Designing an antibody Fv against a Streptomyces HTH domain

The target, a DNA binding HTH domain-containing protein from Streptomyces griseoruber: MPSEDIRELVTALAPRPAPGQPPLTWTLDALRALERHPWAGNVTELAHLVRALAEHRRATGPVRRAELPDPVREGPASRPLSPTEHAERAAILEALHAHGGNRARTAAALGIARATLYRKLRGYRV

The starting antibody Fv: VH: EVQLEESGGGLVTPGGSLRLSCAASGYTFSESAMSWVRQTPEKRLEWVAFIAADSSIKSYPDTVKGRFTISRDDAKNTLYLQMSSLQSEDTAMYYCTRLLNNDISYWGRGTTLTVSS VL: QAVVTQESALTTSPGETVTLTCRSSTGAITTDHTVNWVQEKPDHLFTGLIGAANKRHAGVPVRFSGSLIGGKAALTITGAQTEDEAIYFCALLFVGFPVFGGGTKLTVL

Structure prediction before any mutation:
């Protein structure tokens, strides 16, 4: 996925803001971090990130680089995942989506401690 | 005290169907994820189904996917495993387990399924 | 496709220290992983011994301890008792699906 397309895609992928809410905007640092990430040519992963930010962000103003998940914020230092790790990562992301990005509710539903979920998300750089 | 009690096991012929039940007590059933685990005659433990506390996610290993369905009825504090197209390899003791804070420390006493001609 | 491997059988004597190990095909087991140890005694009685972060469950004798040694999970019984004769399973808990080891049959002579 060409890096220049990322800026157009995050605009297109953002959900319609709730009434009275400003649309999602981005700092240049955040856009550059999104552009550096190798997205593996997969718009679905980018859409998940944009939707999670739009739904669960507590900060006001443009999305800053510090608000991005570790794999995107830190850049392309991710190691290859085993098939089992891919399955676990997929299960975590599906559960997050089902709970609108709410990490505490996701952990409770999955039967794991919140600290474990946070550690898994950090290790998978999501 | 947490108690899990499986039932519904029995003898079926290959290709048959059976539903297992697990009655839960001693905790808030609706707040816990649950699993079914089986022990084969060779004493191997195999996970066979998982359901999130709110049923938002169900998962199965490839060996049973499409044949087994996990479900829960929170009003009855009961976990279910619907099994179809049963094969001899499904012969095992079946246990329900509660998952809480990364632990599977609560097990039922099991119910036996035998698939034989 | 994680495979969890344990010794198939071990023999010890009362009062001796014995260590059971648990290895993952996906690589070293670290503090980032969730490992549980479960004991099976006759009549299909399963009891959790060691939970996440090597925490001993309530009521489990202090002679049982969990640890990480050389990229493996380990269950150590310090001063084994005859009632410790059982099958011991480790489980590597991936979110949404546990992966069990093959179990170690411990004989205490």
């Amino acid at each position: 996925m060409p890096s220049e397309d990322i800026r157009e895609l995050v605009t297109a992928l953002a959900p319609r803001p709730a009434p009275g809410q400003p649309p999602l905007t981005w700092t240049l640092d955040a856009l550059r971090a999104l552009e550096r990430h190798p997205w593996a040519g997969n718009v679905t992963e980018l859409a998940h990130l944009v939707r999670a930010l739009a739904e669960h962000r507590r900060a006001t103003g443009p999305v800053r680089r510090a608000e991005l998940p570790d794999p995107v914020r830190e850049g392309p230092a991710s190691r290859p995942l085993s098939p089992t790790e891919h399955a676990e990562r997929a299960a975590i992301l599906e559960a997050l989506h089902a709970h609108g990005g709410n990490r505490a509710r996701t952990a409770a539903a999955l039967g794991i401690a919140r600290a474990t979920l946070y550690r898994k998300l950090r290790g998978y750089r999501v | 005290e947490v108690q899990l009690e499986e039932s519904g096991g029995g003898l079926v012929t290959p290709g048959g169907s059976l539903r297992l039940s697990c009655a839960a007590s001693g905790y808030t059933f609706s707040e816990s994820a649950m699993s079914w685990v089986r022990q084969t005659p060779e004493k191997r433990l195999e996970w066979v189904a998982f359901i999130a506390a709110d049923s938002s996610i169900k998962s199965y290993p490839d060996t049973v996917k499409g044949r087994f369905t996990i479900s829960r009825d929170d009003a009855k504090n009961t976990l279910y495993l619907q099994m179809s197209s049963l094969q001899s390899e499904d012969t095992a003791m079946y246990y329900c387990t509660r998952l809480l804070n990364n632990d599977i420390s609560y097990w039922g006493r099991g119910t036996t399924l035998t698939v034989s001609s | 496709q994680a495979v969890v491997t344990q010794e198939s059988a071990l023999t010890t004597s009362p009062g001796e220290t014995v260590t059971l190990t648990c290895r993952s095909s996906t690589g070293a087991i670290t503090t980032d992983h969730t490992v549980n140890w479960v004991q099976e005694k006759p009549d299909h009685l399963f009891t959790g011994l060691i939970g996440a972060a090597n925490k001993r469950h309530a009521g489990v004798p202090v002679r049982f301890s969990g640890s990480l040694i050389g990229g493996k999970a380990a269950l150590t019984i310090t001063g084994a008792q005859t009632e410790d004769e059982a099958i011991y399973f480790c489980a590597l808990l991936f979110v949404g699906f546990p992966v069990f080891g093959g179990g170690t049959k411990l004989t205490v002579l």

The site ran from a helix carrying target T84, E88 and H99 to the turn around target G111 and the helix beyond. Light-chain CDR-L3 lay against the first helix, while heavy-chain CDR-H2 and CDR-H3 gathered around the turn. Numbering is sequential along each chain. Nothing here was made or tested, and every structure and binding effect is a prediction. Each step was compared with the incumbent, the best design so far.

The first step changed heavy-chain A to Y at position 33 and L to N at position 100. A33 had grazed target A109, L110 and G111, and L100 had brushed G111. Predicted affinity fell sharply. No reliable pose emerged, possibly because tyrosine crowded the turn, though either replacement could have been responsible.

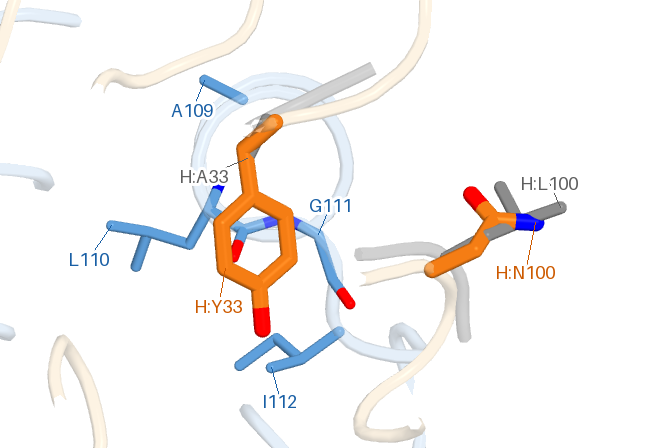
Heavy-chain A33Y and L100N, overlaid on the earlier pose near target A109 to I112, with old side chains gray, new ones orange and target residues blue. In every panel, a dashed line is a polar contact in that particular model; the discussion ignores those that don't recur across predictions.

Next came heavy-chain I to L at position 57, with light-chain T to E at position 31 and H to N at position 57. The isoleucine had rested on target E94 and A95, the threonine had skimmed R119, and the histidine had no steady contact. The design ranked better and became the incumbent. The leucine lay on target A91 and E94, the glutamate only skimmed R119, and the asparagine stayed clear. A better fit along the helix or attraction to the arginine may have contributed.

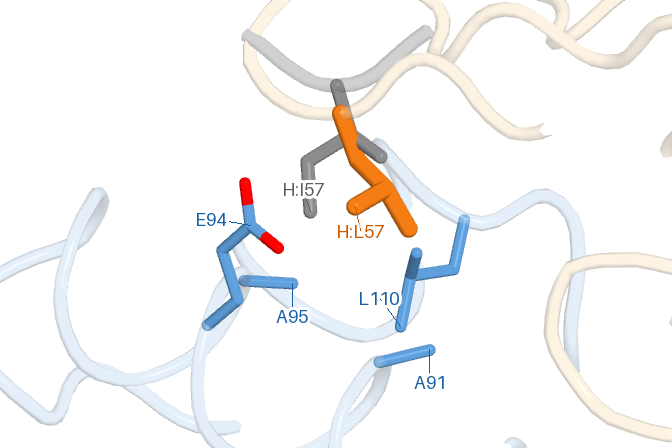
Heavy-chain I57L with target A91, E94, A95 and L110.

Step three made light-chain CDR-L3 more polar: F to N at position 94, V to N at position 95 and F to Q at position 97. Both phenylalanines had covered target T84 and E88, while V95 reached I92, L110 and I112 and hydrogen-bonded to E88 through its backbone. The variant ranked far worse and had no dependable pose. Amides probably could not stand in for this hydrophobic surface.

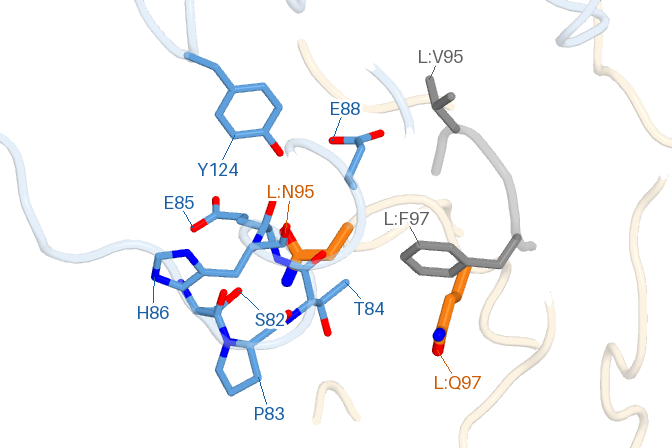
Light-chain V95N and F97Q, overlaid on the earlier pose near target T84 and E88.

Step four combined heavy-chain F to W at position 50 and S to D at position 56 with light-chain F to D at position 97. F50 had pressed on target L110, S56 had lain loosely near E94, A98, H99 and A109, and F97 had covered T84, A87 and E88. This was predicted to weaken binding greatly, leaving the pose uncertain. New negative charges near target glutamates and a larger ring against L110 were all plausible causes.

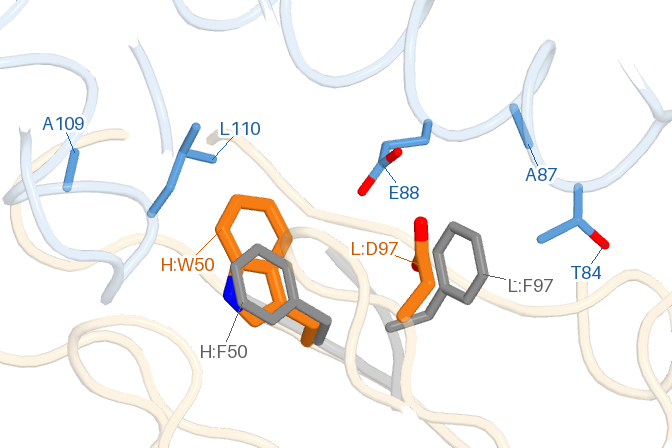
Light-chain F97D and heavy-chain F50W, overlaid on the earlier pose near target T84, E88 and L110.

Three heavy-chain replacements followed: A to S at position 52, L to I at position 99 and I to D at position 104. A52 had sat against target A109, L99 had grazed G111, and I104 had no lasting contact. Predicted affinity fell. S52 still met A109, and neither I99 nor D104 steadily touched the target. The unchanged heavy-chain N102 lost its hydrogen bonds to target G111, A113 and T116, suggesting that CDR-H3 had shifted.

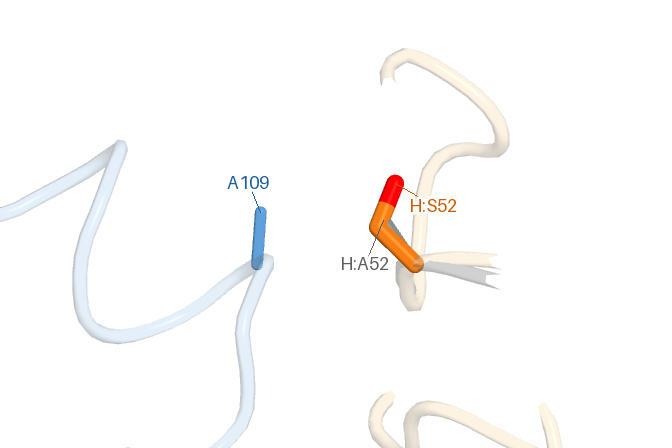
Heavy-chain A52S beside target A109.

Step six changed only light-chain F to Y at position 94, where the ring had leaned on target T84 and E88. The replacement was predicted to be harmless but no improvement, so the incumbent stayed. Tyrosine kept the same partners, and its hydroxyl apparently added little.

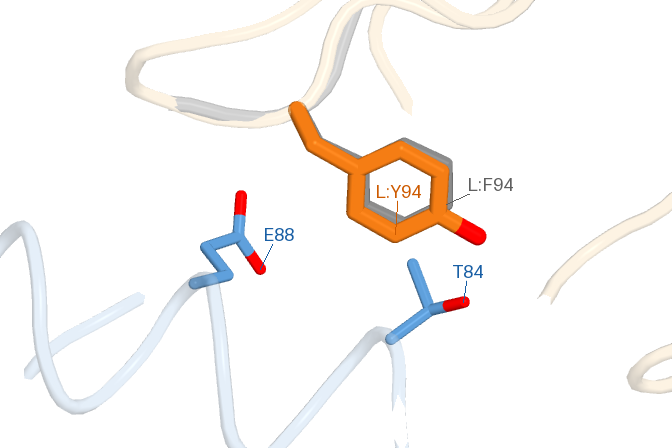
Light-chain F94Y with target T84 and E88.

Heavy-chain S to N at position 56 was then tried alone, replacing the serine that hovered near target E94, A98, H99 and A109. It ranked worse. Asparagine settled against A98 and hydrogen-bonded to H99, so the contacts did not explain the loss.

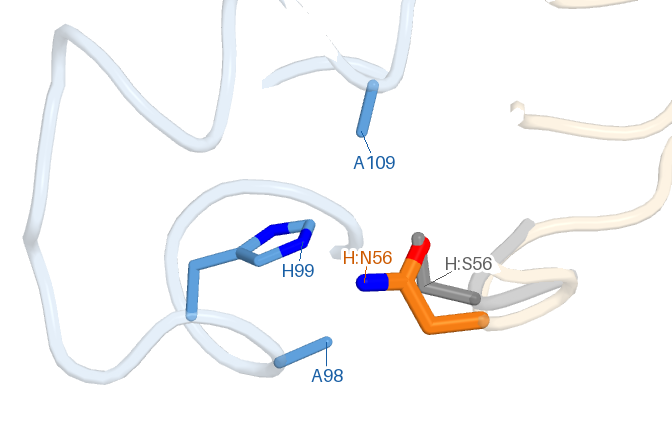
Heavy-chain S56N with target A98, H99 and A109.

Step eight was heavy-chain N to D at position 102. The asparagine had touched target I112 and formed hydrogen bonds with T116 and the backbones of G111 and A113. Predicted affinity rose, making this the incumbent. Aspartate kept those interactions and also nestled against T116. Its charge probably suited the start of the target helix, where exposed backbone NH groups welcome an acceptor.

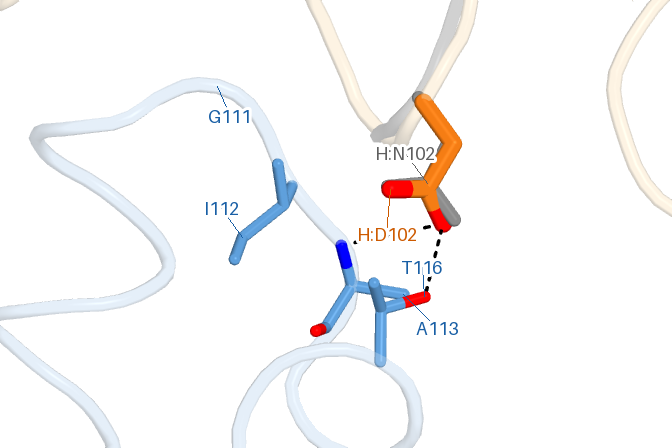
Heavy-chain N102D with target G111, I112, A113 and T116.

The next step changed heavy-chain D to Q at position 54 and D to V at position 102. D54 had hydrogen-bonded to target H99, and D102 had gripped the stretch from G111 to T116. The ranking was about level, and the incumbent remained. Q54 lost its bond, but heavy-chain S56 picked one up with H99. V102 kept the backbone bond to G111 and lay against G111, I112 and A113, so close packing may have offset the missing polar interactions.

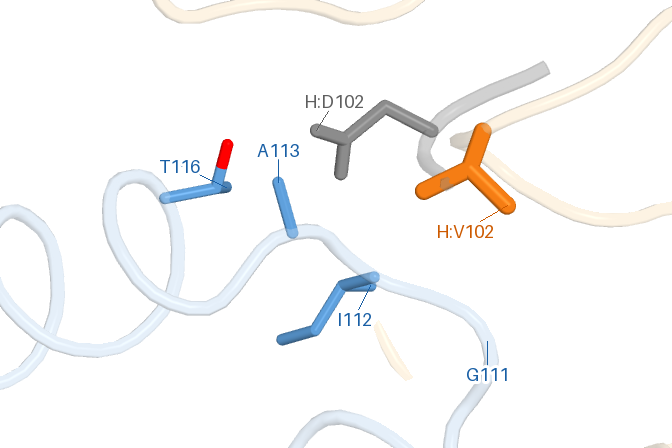
Heavy-chain D102V with target G111, I112, A113 and T116.

Step ten brought heavy-chain A to W at position 53, N to F at position 101 and D to L at position 102. A53 had shared a backbone hydrogen bond with target A109, as N101 and D102 had with G111, and D102 also bonded to A113 and T116. The set was predicted to be very harmful. The bonds to A109 and G111 survived, and the new rings reached target A108, I112 and A113, but L102 lacked the aspartate's other bonds. Since the valine variant had managed without those, added bulk may also have mattered.

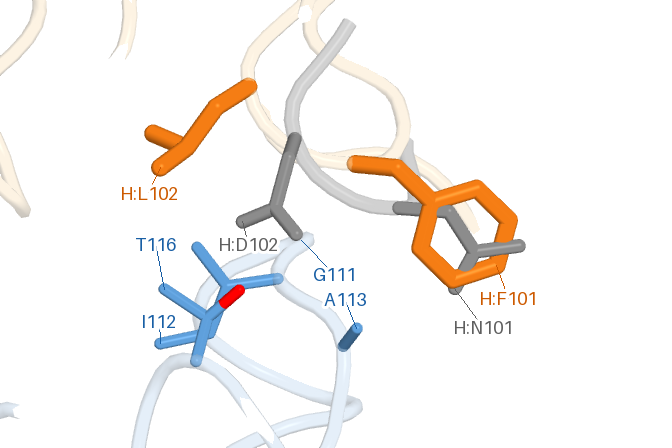
Heavy-chain D102L and N101F with target G111, I112, A113 and T116.

Step eleven tested heavy-chain A to Q at position 33, where alanine had lightly met target A109, L110 and G111. Predicted affinity dropped steeply. Glutamine pressed against L110. Together with the earlier tyrosine variant, this suggested little room for a larger side chain.

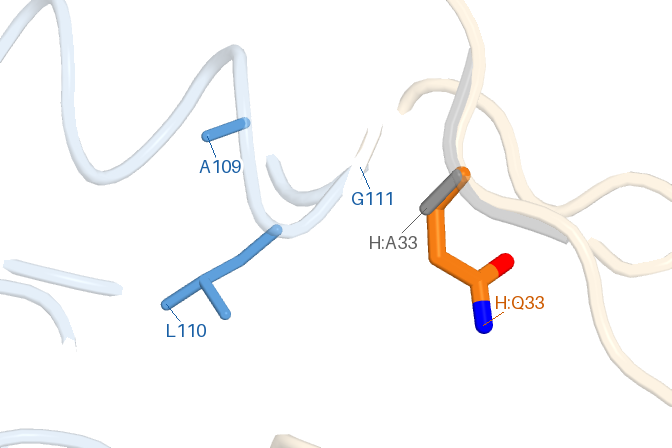
Heavy-chain A33Q with target A109, L110 and G111.

Then came heavy-chain S to Y at position 56 and L to V at position 57, plus light-chain T to E at position 26. S56 had been loosely near target A98 and H99, L57 had lain on A91 and E94, and T26 had brushed S82. The combination ranked worse. E26 hydrogen-bonded to target S82 and T84, Y56 leaned on A98 and H99, and V57 moved to A95. Enlarging position 56 or shortening position 57 may have outweighed the new bonds.

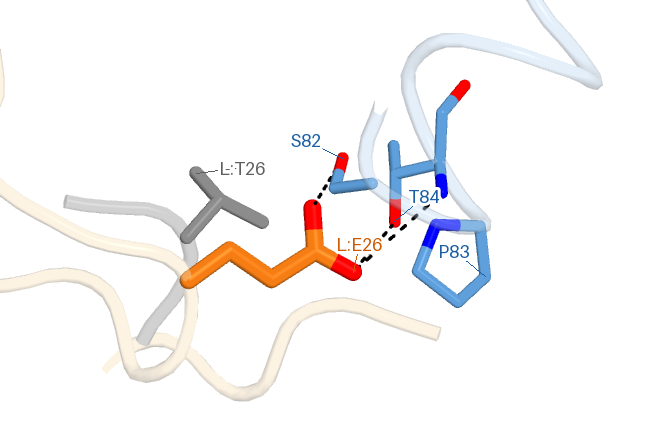
Light-chain T26E with target S82, P83 and T84, the old binder overlaid on the new pose.

Step thirteen joined heavy-chain L to K at position 57 with light-chain V to Y at position 95 and F to K at position 97. L57 had touched target A91 and E94, V95 had tucked among E88, I92, L110 and I112, and F97 had covered T84, A87 and E88. The design ranked far worse, with no trustworthy pose. Despite nearby glutamates, lysines probably replaced the hydrophobic packing poorly, and tyrosine may have overfilled the valine's niche.

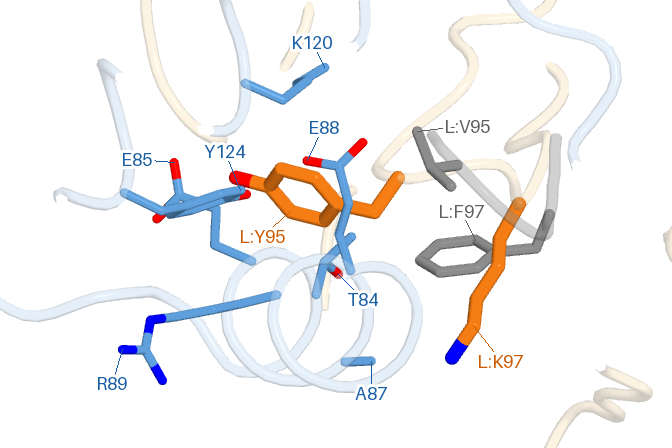
Light-chain V95Y and F97K, overlaid on the earlier pose near target T84, E88 and K120.

Heavy-chain D to F at position 102 followed, removing the aspartate that bonded to target G111, A113 and T116. It was predicted to weaken binding. The ring lay on I112, T116 and K120, but all those bonds vanished, including the backbone bond that valine had kept. Light-chain D32 also lost its hold on target R119, suggesting that the bulk displaced its neighbors.

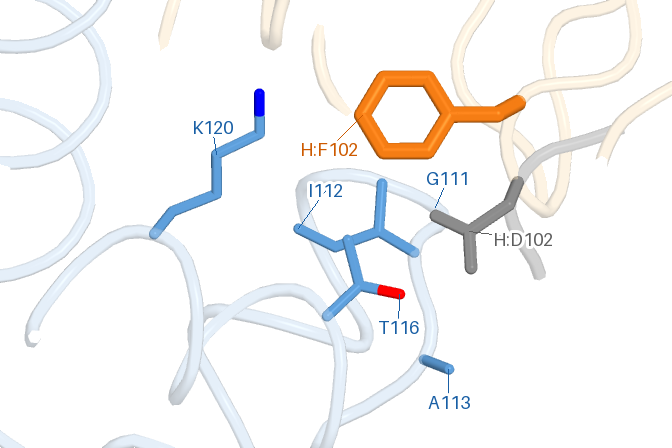
Heavy-chain D102F with target G111, I112, A113, T116 and K120.

Step fifteen paired heavy-chain L to I at position 99 with light-chain G to A at position 96. L99 had only grazed target G111, and G96 had no steady partner. The pair was predicted to be helpful and became the incumbent. I99 sat against G111, A96 brushed A91, and light-chain V95 reached K120. Snugger packing or a stiffer CDR-L3 could explain it, but I99 had also appeared in the lower-ranked fifth step, and neither replacement was tested alone.

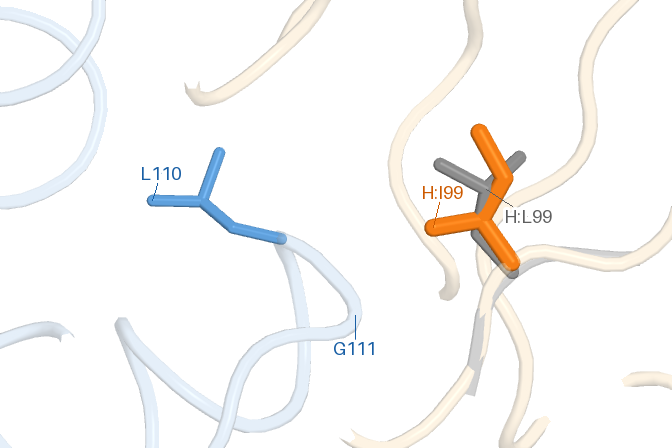
Heavy-chain L99I with target L110 and G111.

That design was the best overall and ranked far better than the start, with a confidently predicted interface. It carried heavy-chain L57, I99 and D102 and light-chain E31, N57 and A96.

Its sequence: VH: EVQLEESGGGLVTPGGSLRLSCAASGYTFSESAMSWVRQTPEKRLEWVAFIAADSSLKSYPDTVKGRFTISRDDAKNTLYLQMSSLQSEDTAMYYCTRILNDDISYWGRGTTLTVSS VL: QAVVTQESALTTSPGETVTLTCRSSTGAITEDHTVNWVQEKPDHLFTGLIGAANKRNAGVPVRFSGSLIGGKAALTITGAQTEDEAIYFCALLFVAFPVFGGGTKLTVL

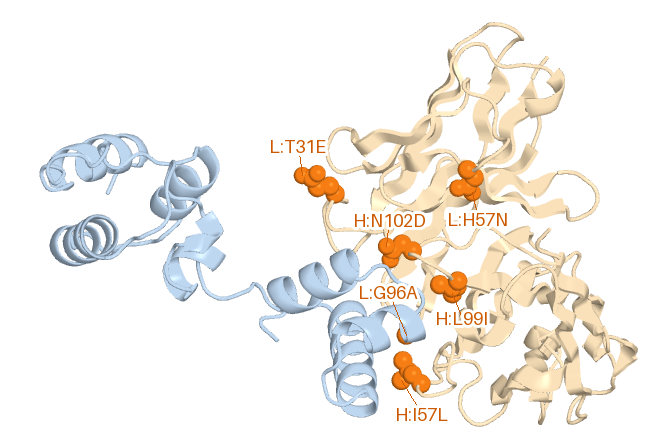
The final complex, with the target pale blue, the binder pale orange and the changed side chains as orange spheres.

The predictions favored hydrophobic cover over target T84 to I92, supplied by an aromatic ring at light-chain position 94, valine at 95 and phenylalanine at 97. Variants that made this patch polar or charged ranked far worse, though always with several replacements at once. On the heavy chain, the best design kept F50 on target L110, L57 on E94 and D54 bonded to H99.

At the target's A109 to T116 stretch, the predictions favored backbone hydrogen bonds from heavy-chain positions 53, 101 and 102, with a compact side chain at 102. Aspartate had the clearest support there, and valine was tolerated alongside another replacement. They also favored keeping heavy-chain A33 and S56 small and avoiding bulk around the turn, even where a larger residue offered new contacts.